# Mutating a minibinder against a class I SAM-dependent methyltransferase

Target, from Actinomycetes: MGDHRSVEDLHAPPALNHPPASFELIMLFAVLTCVPSDTAQRELTAELHRLLAPGGVLYVSDLMLQTDDHHKDRYHRSPAGTPYGVFTTTDGAVCRHHDREHLRGLLADFDLTAERRLEVPTMNGSRATAVQLLAHRR

Starting binder, 81 residues: MKILIYKFKIPGYSILLYVPLPKGSKNKDKAKVKVLDKDGKYVEVTLDELIDFIGKQIVKDDNFSSILDDLNDFQIVNDDD

Co-folded model of the target and the binder:
């Protein structure tokens, strides 16, 4: 079994050194939240599309845009001109939560074949809405 | 933020896995992620344990039709709260 690990900073998404159509499955766990820029997200999804074989599957798991007052306050504190849903964590990381329409638009070159929403506990004991998506490369 | 990108193979599938690298981790080979188990409790698993779980689910379902149900017991949540 081939076993390659790398650590990448996705502000400028990496062009992985693999030919196009090299993978049958790509899985993103809590990754889009770490890439708040619309441009960086589009570059990432274009790279994922290149790397997937036709009929290959992209799995995405992340938190949705939340509707509680705590999260709304965080989103409203973001600088003017940033997309709604961007916020800064207490340790200074810039994150983004996305609504369904954003995710569908971001993945427009894929066929979204499954979507499931979950209520999950957060690390502080609160509740949040998460999503799991399957998207097929045509 | 930093993302760990891990490539692995099982019979018939080449797979890429993207996960957040835990803050303060300097040894990517020993990195652990927090996942929710079926009882809604956070547990730490190594990346090797996560990869083994994913591989077993794919072999179980060749066309990925049930993978969301199986991964419900293995949800990575990255929330600062």
């Amino acid at each position: 079994m081939g076993d390659h690990r790398s650590v990448e900073d996705l502000h400028a998404p990496p062009a992985l050194n693999h030919p196009p159509a090299s993978f049958e499955l790509i899985m993103l766990f809590a990754v889009l939240t770490c890439v708040p820029s619309d441009t960086a997200q589009r570059e990432l999804t274009a790279e994922l599309h290149r790397l997937l074989a036709p009929g290959g599957v992209l799995y995405v798991s992340d938190l949705m845009l939340q509707t509680d007052d705590h999260h709304k306050d965080r989103y409203h504190r973001s600088p003017a001109g940033t997309p709604y849903g961007v916020f800064t964590t207490t340790d200074g990381a810039v994150c983004r939560h996305h609504d369904r329409e954003h995710l569908r638009g971001l993945l427009a070159d894929f066929d979204l074949t499954a979507e499931r929403r979950l209520e999950v506990p957060t690390m502080n004991g609160s509740r949040a809405t998460a999503v799991q998506l399957l998207a097929h490369r045509r | 933020m930093k993302i760990l990108i891990y490539k692995f193979k099982i019979p018939g599938y080449s797979i890429l896995l993207y996960v957040p690298l835990p803050k303060g981790s300097k040894n990517k080979d020993k990195a652990k992620v927090k996942v929710l188990d079926k009882d809604g409790k956070y547990v730490e698993v190594t990346l090797d344990e996560l990869i083994d779980f994913i591989g077993k689910q794919i072999v179980k379902d060749d066309n990925f039709s049930s993978i969301l149900d199986d991964l419900n017991d293995f949800q990575i949540v990255n929330d600062d709260d």

At the site, binder strand 1 runs along target H4 to E8, and strand 2 pairs with target E24 to F29, a largely hydrophobic stretch. Binder helix 2 lies against target Y59 and R116, and the binder's acidic tail reaches target R74. All structures and binding effects here are predicted, not measured.

## 1. D48P+I58F

Q: What does D48P+I58F, in binder helix 1, do to the starting design?

A: Predicted binding is reduced. Binder position 48 loses its salt bridge to target R5, and F58 does not keep isoleucine's contact with target L25. Proline may also disturb the helix, but either mutation could be responsible.

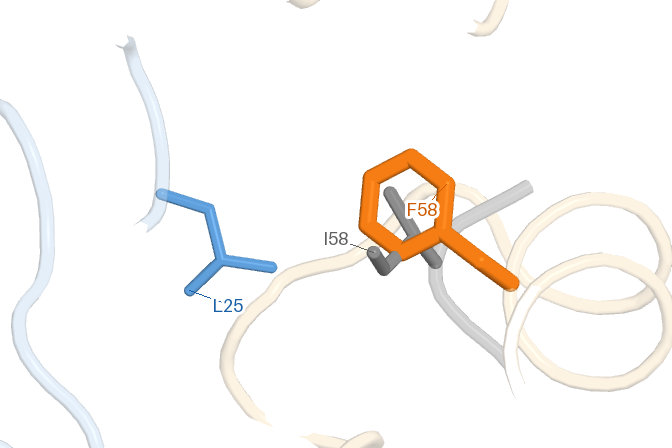
I58F near target L25, with the old side chain gray, the new one orange and the target blue. The close-ups each come from a single predicted structure, whose polar contacts are dashed; the discussion ignores those that don't recur across predictions.

## 2. K7M

Q: How does K7M, in binder strand 1, fare?

A: It ranks about level with the start. Methionine keeps the backbone hydrogen bond to target H4 and the contact with F23, but loses lysine's packing against H4 and H18, which appears dispensable.

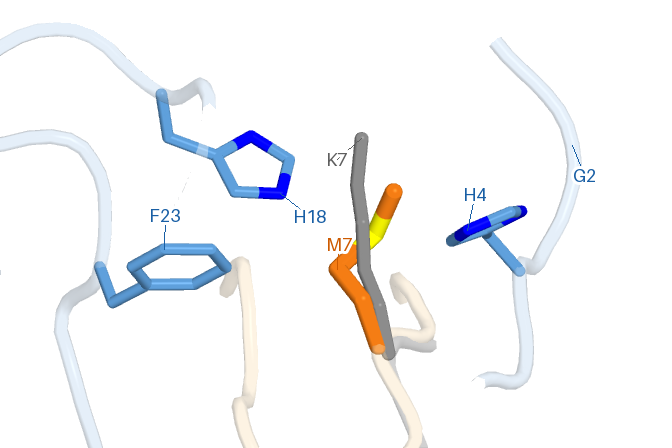
K7M with target G2, H4, H18 and F23.

## 3. D81Y

Q: What follows from D81Y at the binder's C-terminus?

A: Predicted binding is essentially unchanged. The salt bridge to target R74 goes, while tyrosine stays against N124, meets H70, H71 and S126, and makes a backbone hydrogen bond to H97. The gains may offset the loss.

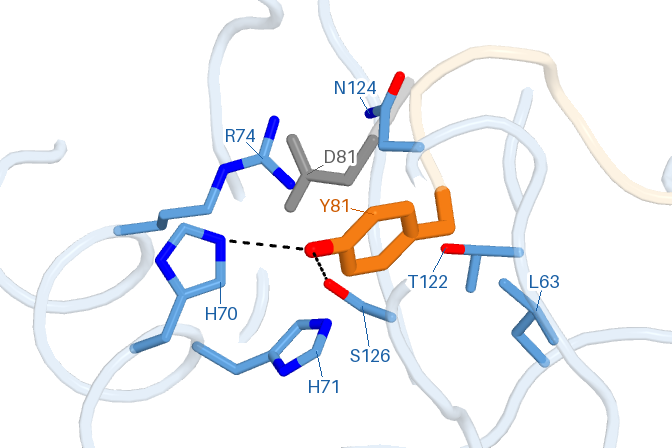
D81Y near target H70, H71, R74 and N124, with the old binder overlaid on the new pose.

## 4. L71H

Q: What is the effect of L71H in binder helix 2?

A: The mutant ranks much like the start. The more polar histidine gives up leucine's contact with target Y59 and backbone hydrogen bond to Q132, and only grazes R116. Binder I67 now reaches target M27 and Y59, perhaps compensating.

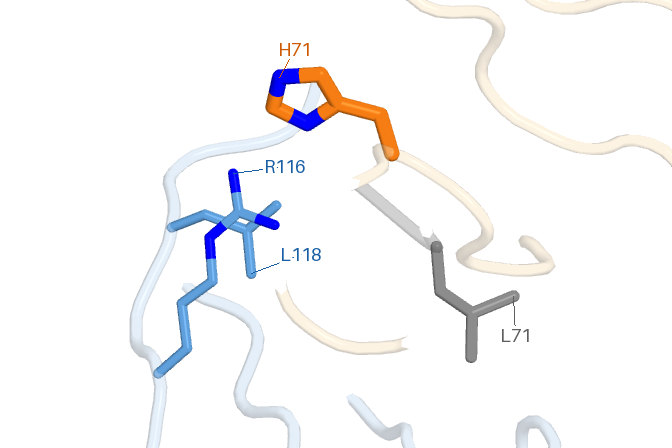
L71H near target R116 and L118, with the old binder overlaid on the new pose.

## 5. L17M+D81Q

Q: How does L17M+D81Q, in the binder's strand 2 and tail, compare?

A: Expected affinity stays about the same. Binder M17 keeps target F29 and adds M27, while neutral Q81 loses the salt bridge to target R74 and the contact with N124. The effects may cancel, or both may be small.

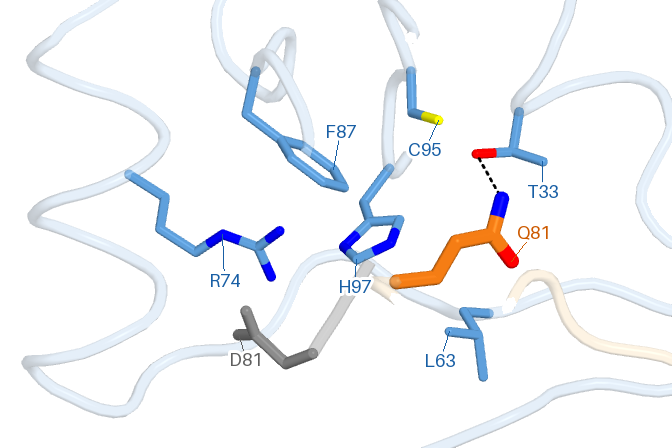
D81Q near target T33, R74 and H97, with the old binder overlaid on the new pose.

## 6. D69N

Q: What happens when D69N removes a charge from binder helix 2?

A: The modelled interaction holds steady. A hydrogen bond to target R116 replaces the salt bridge, and binder D79 gains a salt bridge to target R74. A neutral polar partner for R116 seems sufficient.

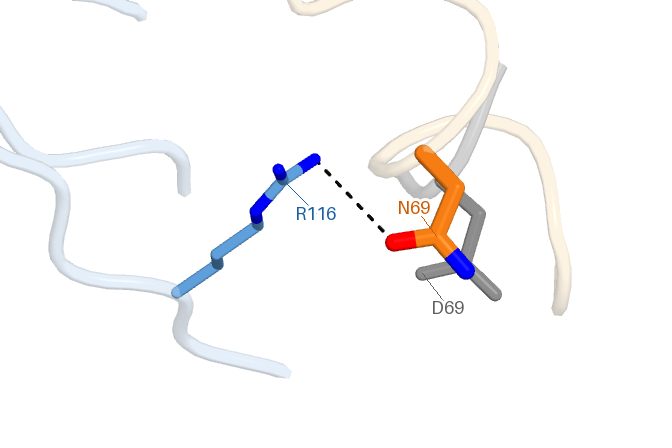
D69N beside target R116.

## 7. Y6F+L16I

Q: What does Y6F+L16I do in binder strands 1 and 2?

A: Predicted binding stays level. Without its hydroxyl, binder residue 6 loses its hydrogen bonds and packing with target D3 and R5. Binder I16 preserves leucine's backbone pairing and its contacts with target F23 and I26.

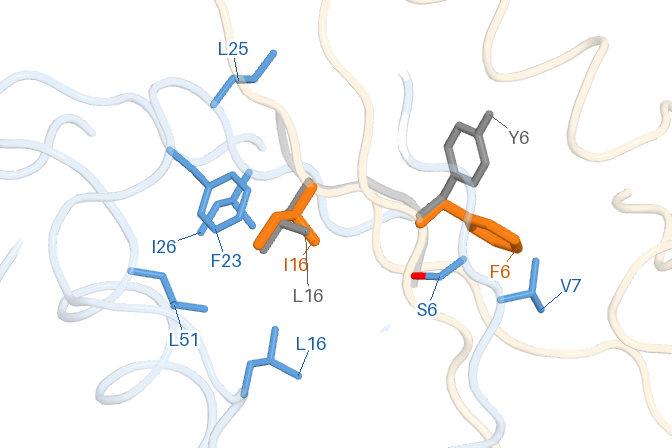
Y6F+L16I with target S6, V7, F23, L25 and I26.

## 8. L16S

Q: L16S puts a small polar residue in binder strand 2. How does it rank?

A: It ranks about the same as the start, still the best design so far. Serine loses target I26 but keeps F23 and the backbone hydrogen bonds to L25 and M27. Strand pairing may matter more here than side-chain bulk.

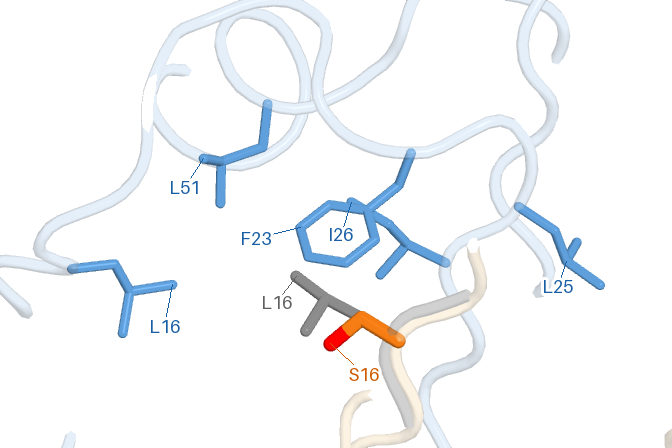
L16S with target F23, L25 and I26.

## 9. N72E+D80E

Q: What comes of N72E+D80E, in the binder's loop after helix 2 and its tail?

A: Predicted binding is improved, and both mutations are carried forward. Binder residue 72 touches target R116 before and after. Binder E80 trades aspartate's salt bridge to target R74 for a backbone hydrogen bond, hydrogen-bonds to T33 and H97, and rests against F87 and H97. Binder D81 also pairs with the backbone of target T90. Glutamate's extra reach plausibly helps, though neither mutation is tested alone.

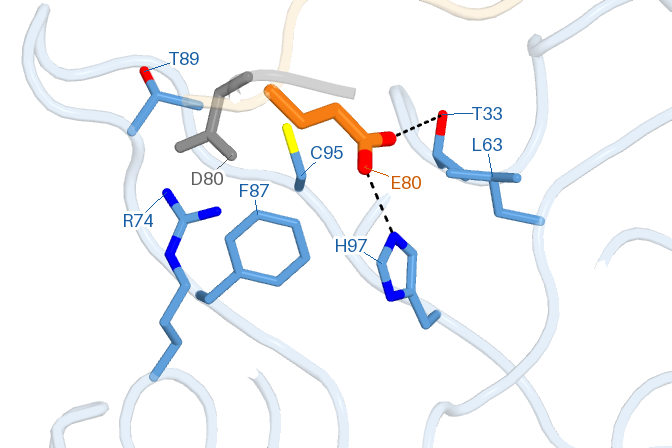
D80E with target T33, R74, F87 and H97.

## 10. D29F+Y42I

Q: How does adding D29F+Y42I, in a binder loop and strand 4, affect the best design so far?

A: The modelled interaction gets weaker. Binder F29 touches target R5 but lacks aspartate's backbone hydrogen bond to it. Binder I42 touches target P121 but loses tyrosine's hydrogen bond to that backbone and its contacts with T122 and M123. Either mutation could carry the cost.

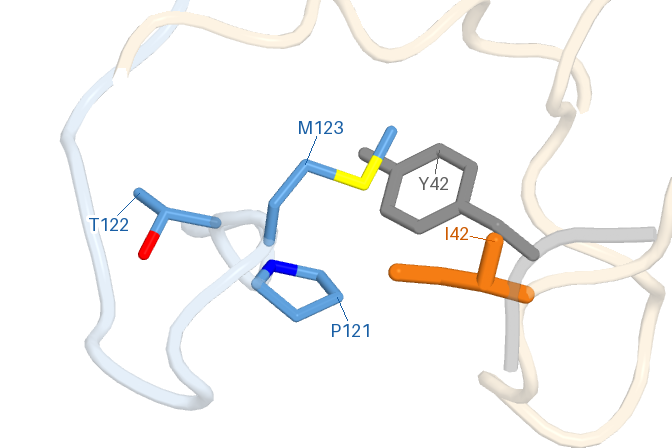
Y42I with target P121, T122 and M123.

## 11. L4K

Q: What does L4K do in binder strand 1?

A: It is expected to reduce affinity. Leucine only brushes target R5 to V7, whereas lysine lies against D9. Binder K2 loses contact with target V7, and binder I3 loses its backbone hydrogen bond to target E8, suggesting looser strand pairing in this particular mutant.

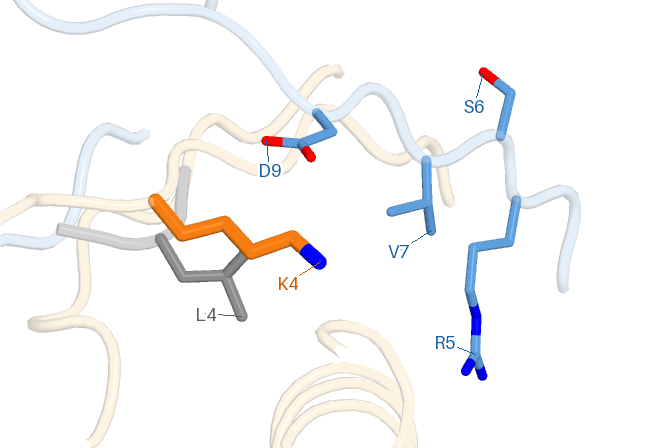
L4K with target R5, S6, V7 and D9.

## 12. F74L

Q: How does F74L, in the loop before binder strand 5, fare?

A: This mutant is expected to be a stronger binder and becomes the best design so far. Both side chains contact target F29. Binder Y42 and V77 gain contacts with target P121 and M123, respectively, while other contacts lapse, including binder I54 with target F29. The smaller leucine may let its neighbours settle, but the contacts give no clear explanation.

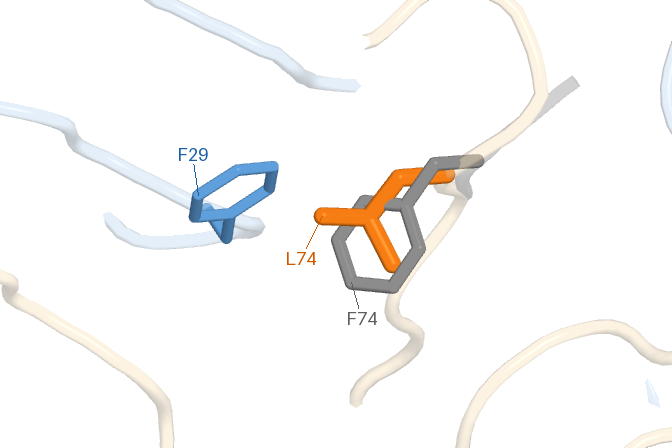
F74L beside target F29.

## 13. S14P

Q: What is the result of S14P in binder strand 2?

A: It ranks lower than the best design so far. Proline keeps target F23 and backbone pairing with E24, and adds pairing with L25. However, serine's other hydrogen bond to E24 disappears, as does one from binder D81 to target N124. Proline's lack of an amide hydrogen may be the cause.

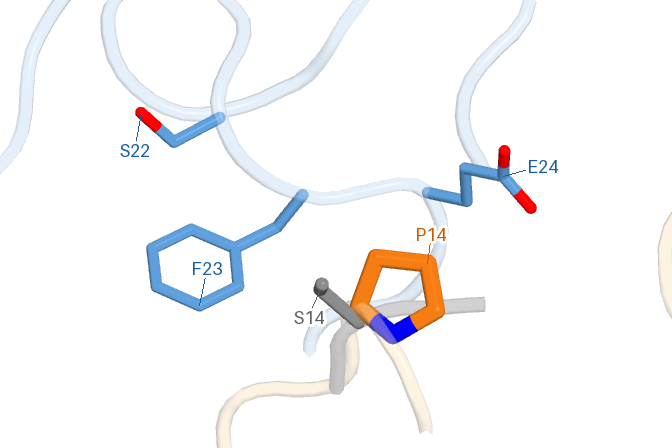
S14P with target S22, F23 and E24.

## 14. L4K+K7A

Q: What happens with L4K+K7A in binder strand 1?

A: Predicted binding is about unchanged. Binder residue 4 only skims target V7 before and after, while binder A7 keeps target F23 but loses H4 and H18. L4K's effect thus seems to depend on context, and either K7A or the inherited F74L could make the difference.

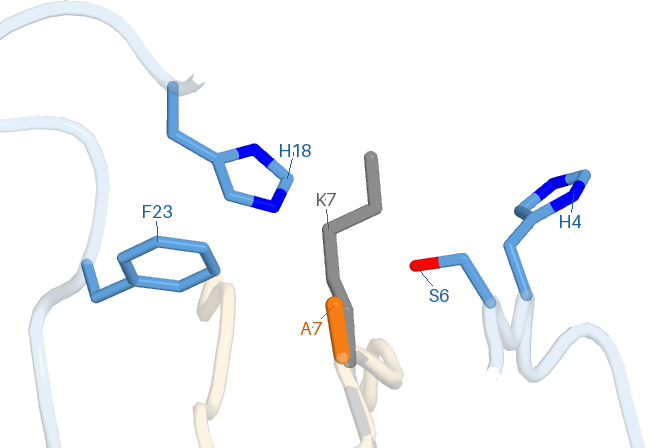
K7A with target H4, S6, H18 and F23.

## 15. I5N+D79F

Q: How does I5N+D79F, in the binder's strand 1 and tail, compare?

A: A weaker binder is expected. Binder N5 gains hydrogen bonds to target S6 and E8 but loses isoleucine's hydrophobic contact with target L16. Binder residue 79 largely loses target M123. The salt bridge from binder K23 to target D91 and the pairing of binder D81 with target T90 also go. The new hydrogen bonds apparently cannot repay these losses, though each mutation's share is unknown.

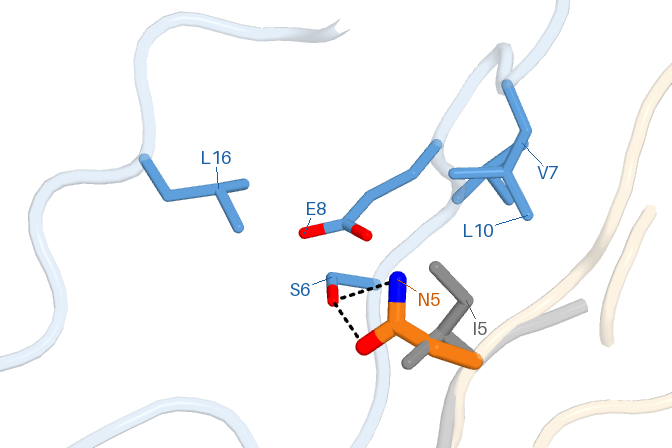
I5N with target S6, E8, L10 and L16.

## 16. L71F

Q: What does L71F do in binder helix 2?

A: The ranking hardly moves, so the mutation is not kept. Phenylalanine retains target Y59 and adds contact with M27 and a backbone hydrogen bond to Q132. Binder F8 and L17 lose target M27, so packing may simply be redistributed.

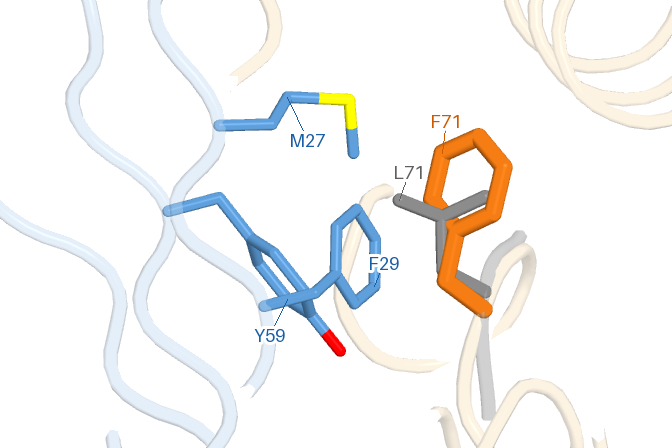
L71F with target M27, F29 and Y59.

## The overall best design

The best design carries N72E+F74L+D80E and ranks far higher than the start, with a confidently predicted interface.

Final binder: MKILIYKFKIPGYSILLYVPLPKGSKNKDKAKVKVLDKDGKYVEVTLDELIDFIGKQIVKDDNFSSILDDLEDLQIVNDED

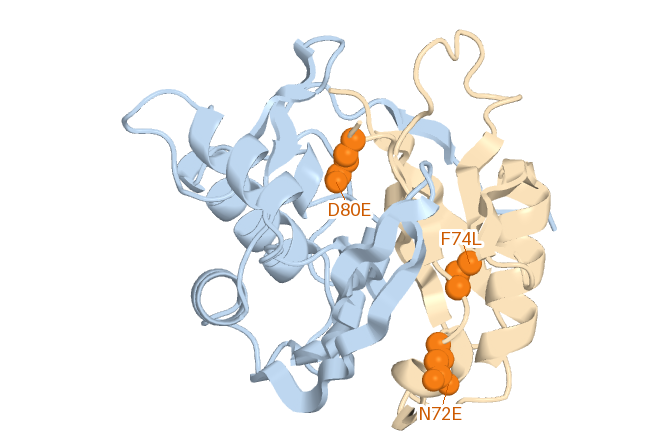
The final complex, with the target pale blue, the binder pale orange and the N72E+F74L+D80E side chains as orange spheres.

## What this target wants

The predictions favor a binder whose S14, L16 and Y18 pair with the target backbone from E24 to F29, with hydrophobic side chains nearby covering target L25, M27, F29 and Y59. They prefer leucine to phenylalanine at binder position 74, and glutamates together at 72 and 80, the latter reaching target T33 and H97. Binder positions 7, 16, 69, 71 and 81 tolerate the substitutions tried, although 81 is varied only before the tail gains its new contacts.

The predictions disfavor proline at binder position 14 and, in one setting, lysine at 4. Paired mutations suggest, less firmly, keeping the binder's hydrophobic I5 and I58, hydrogen-bonding Y42, and acidic D29, D48 and D79.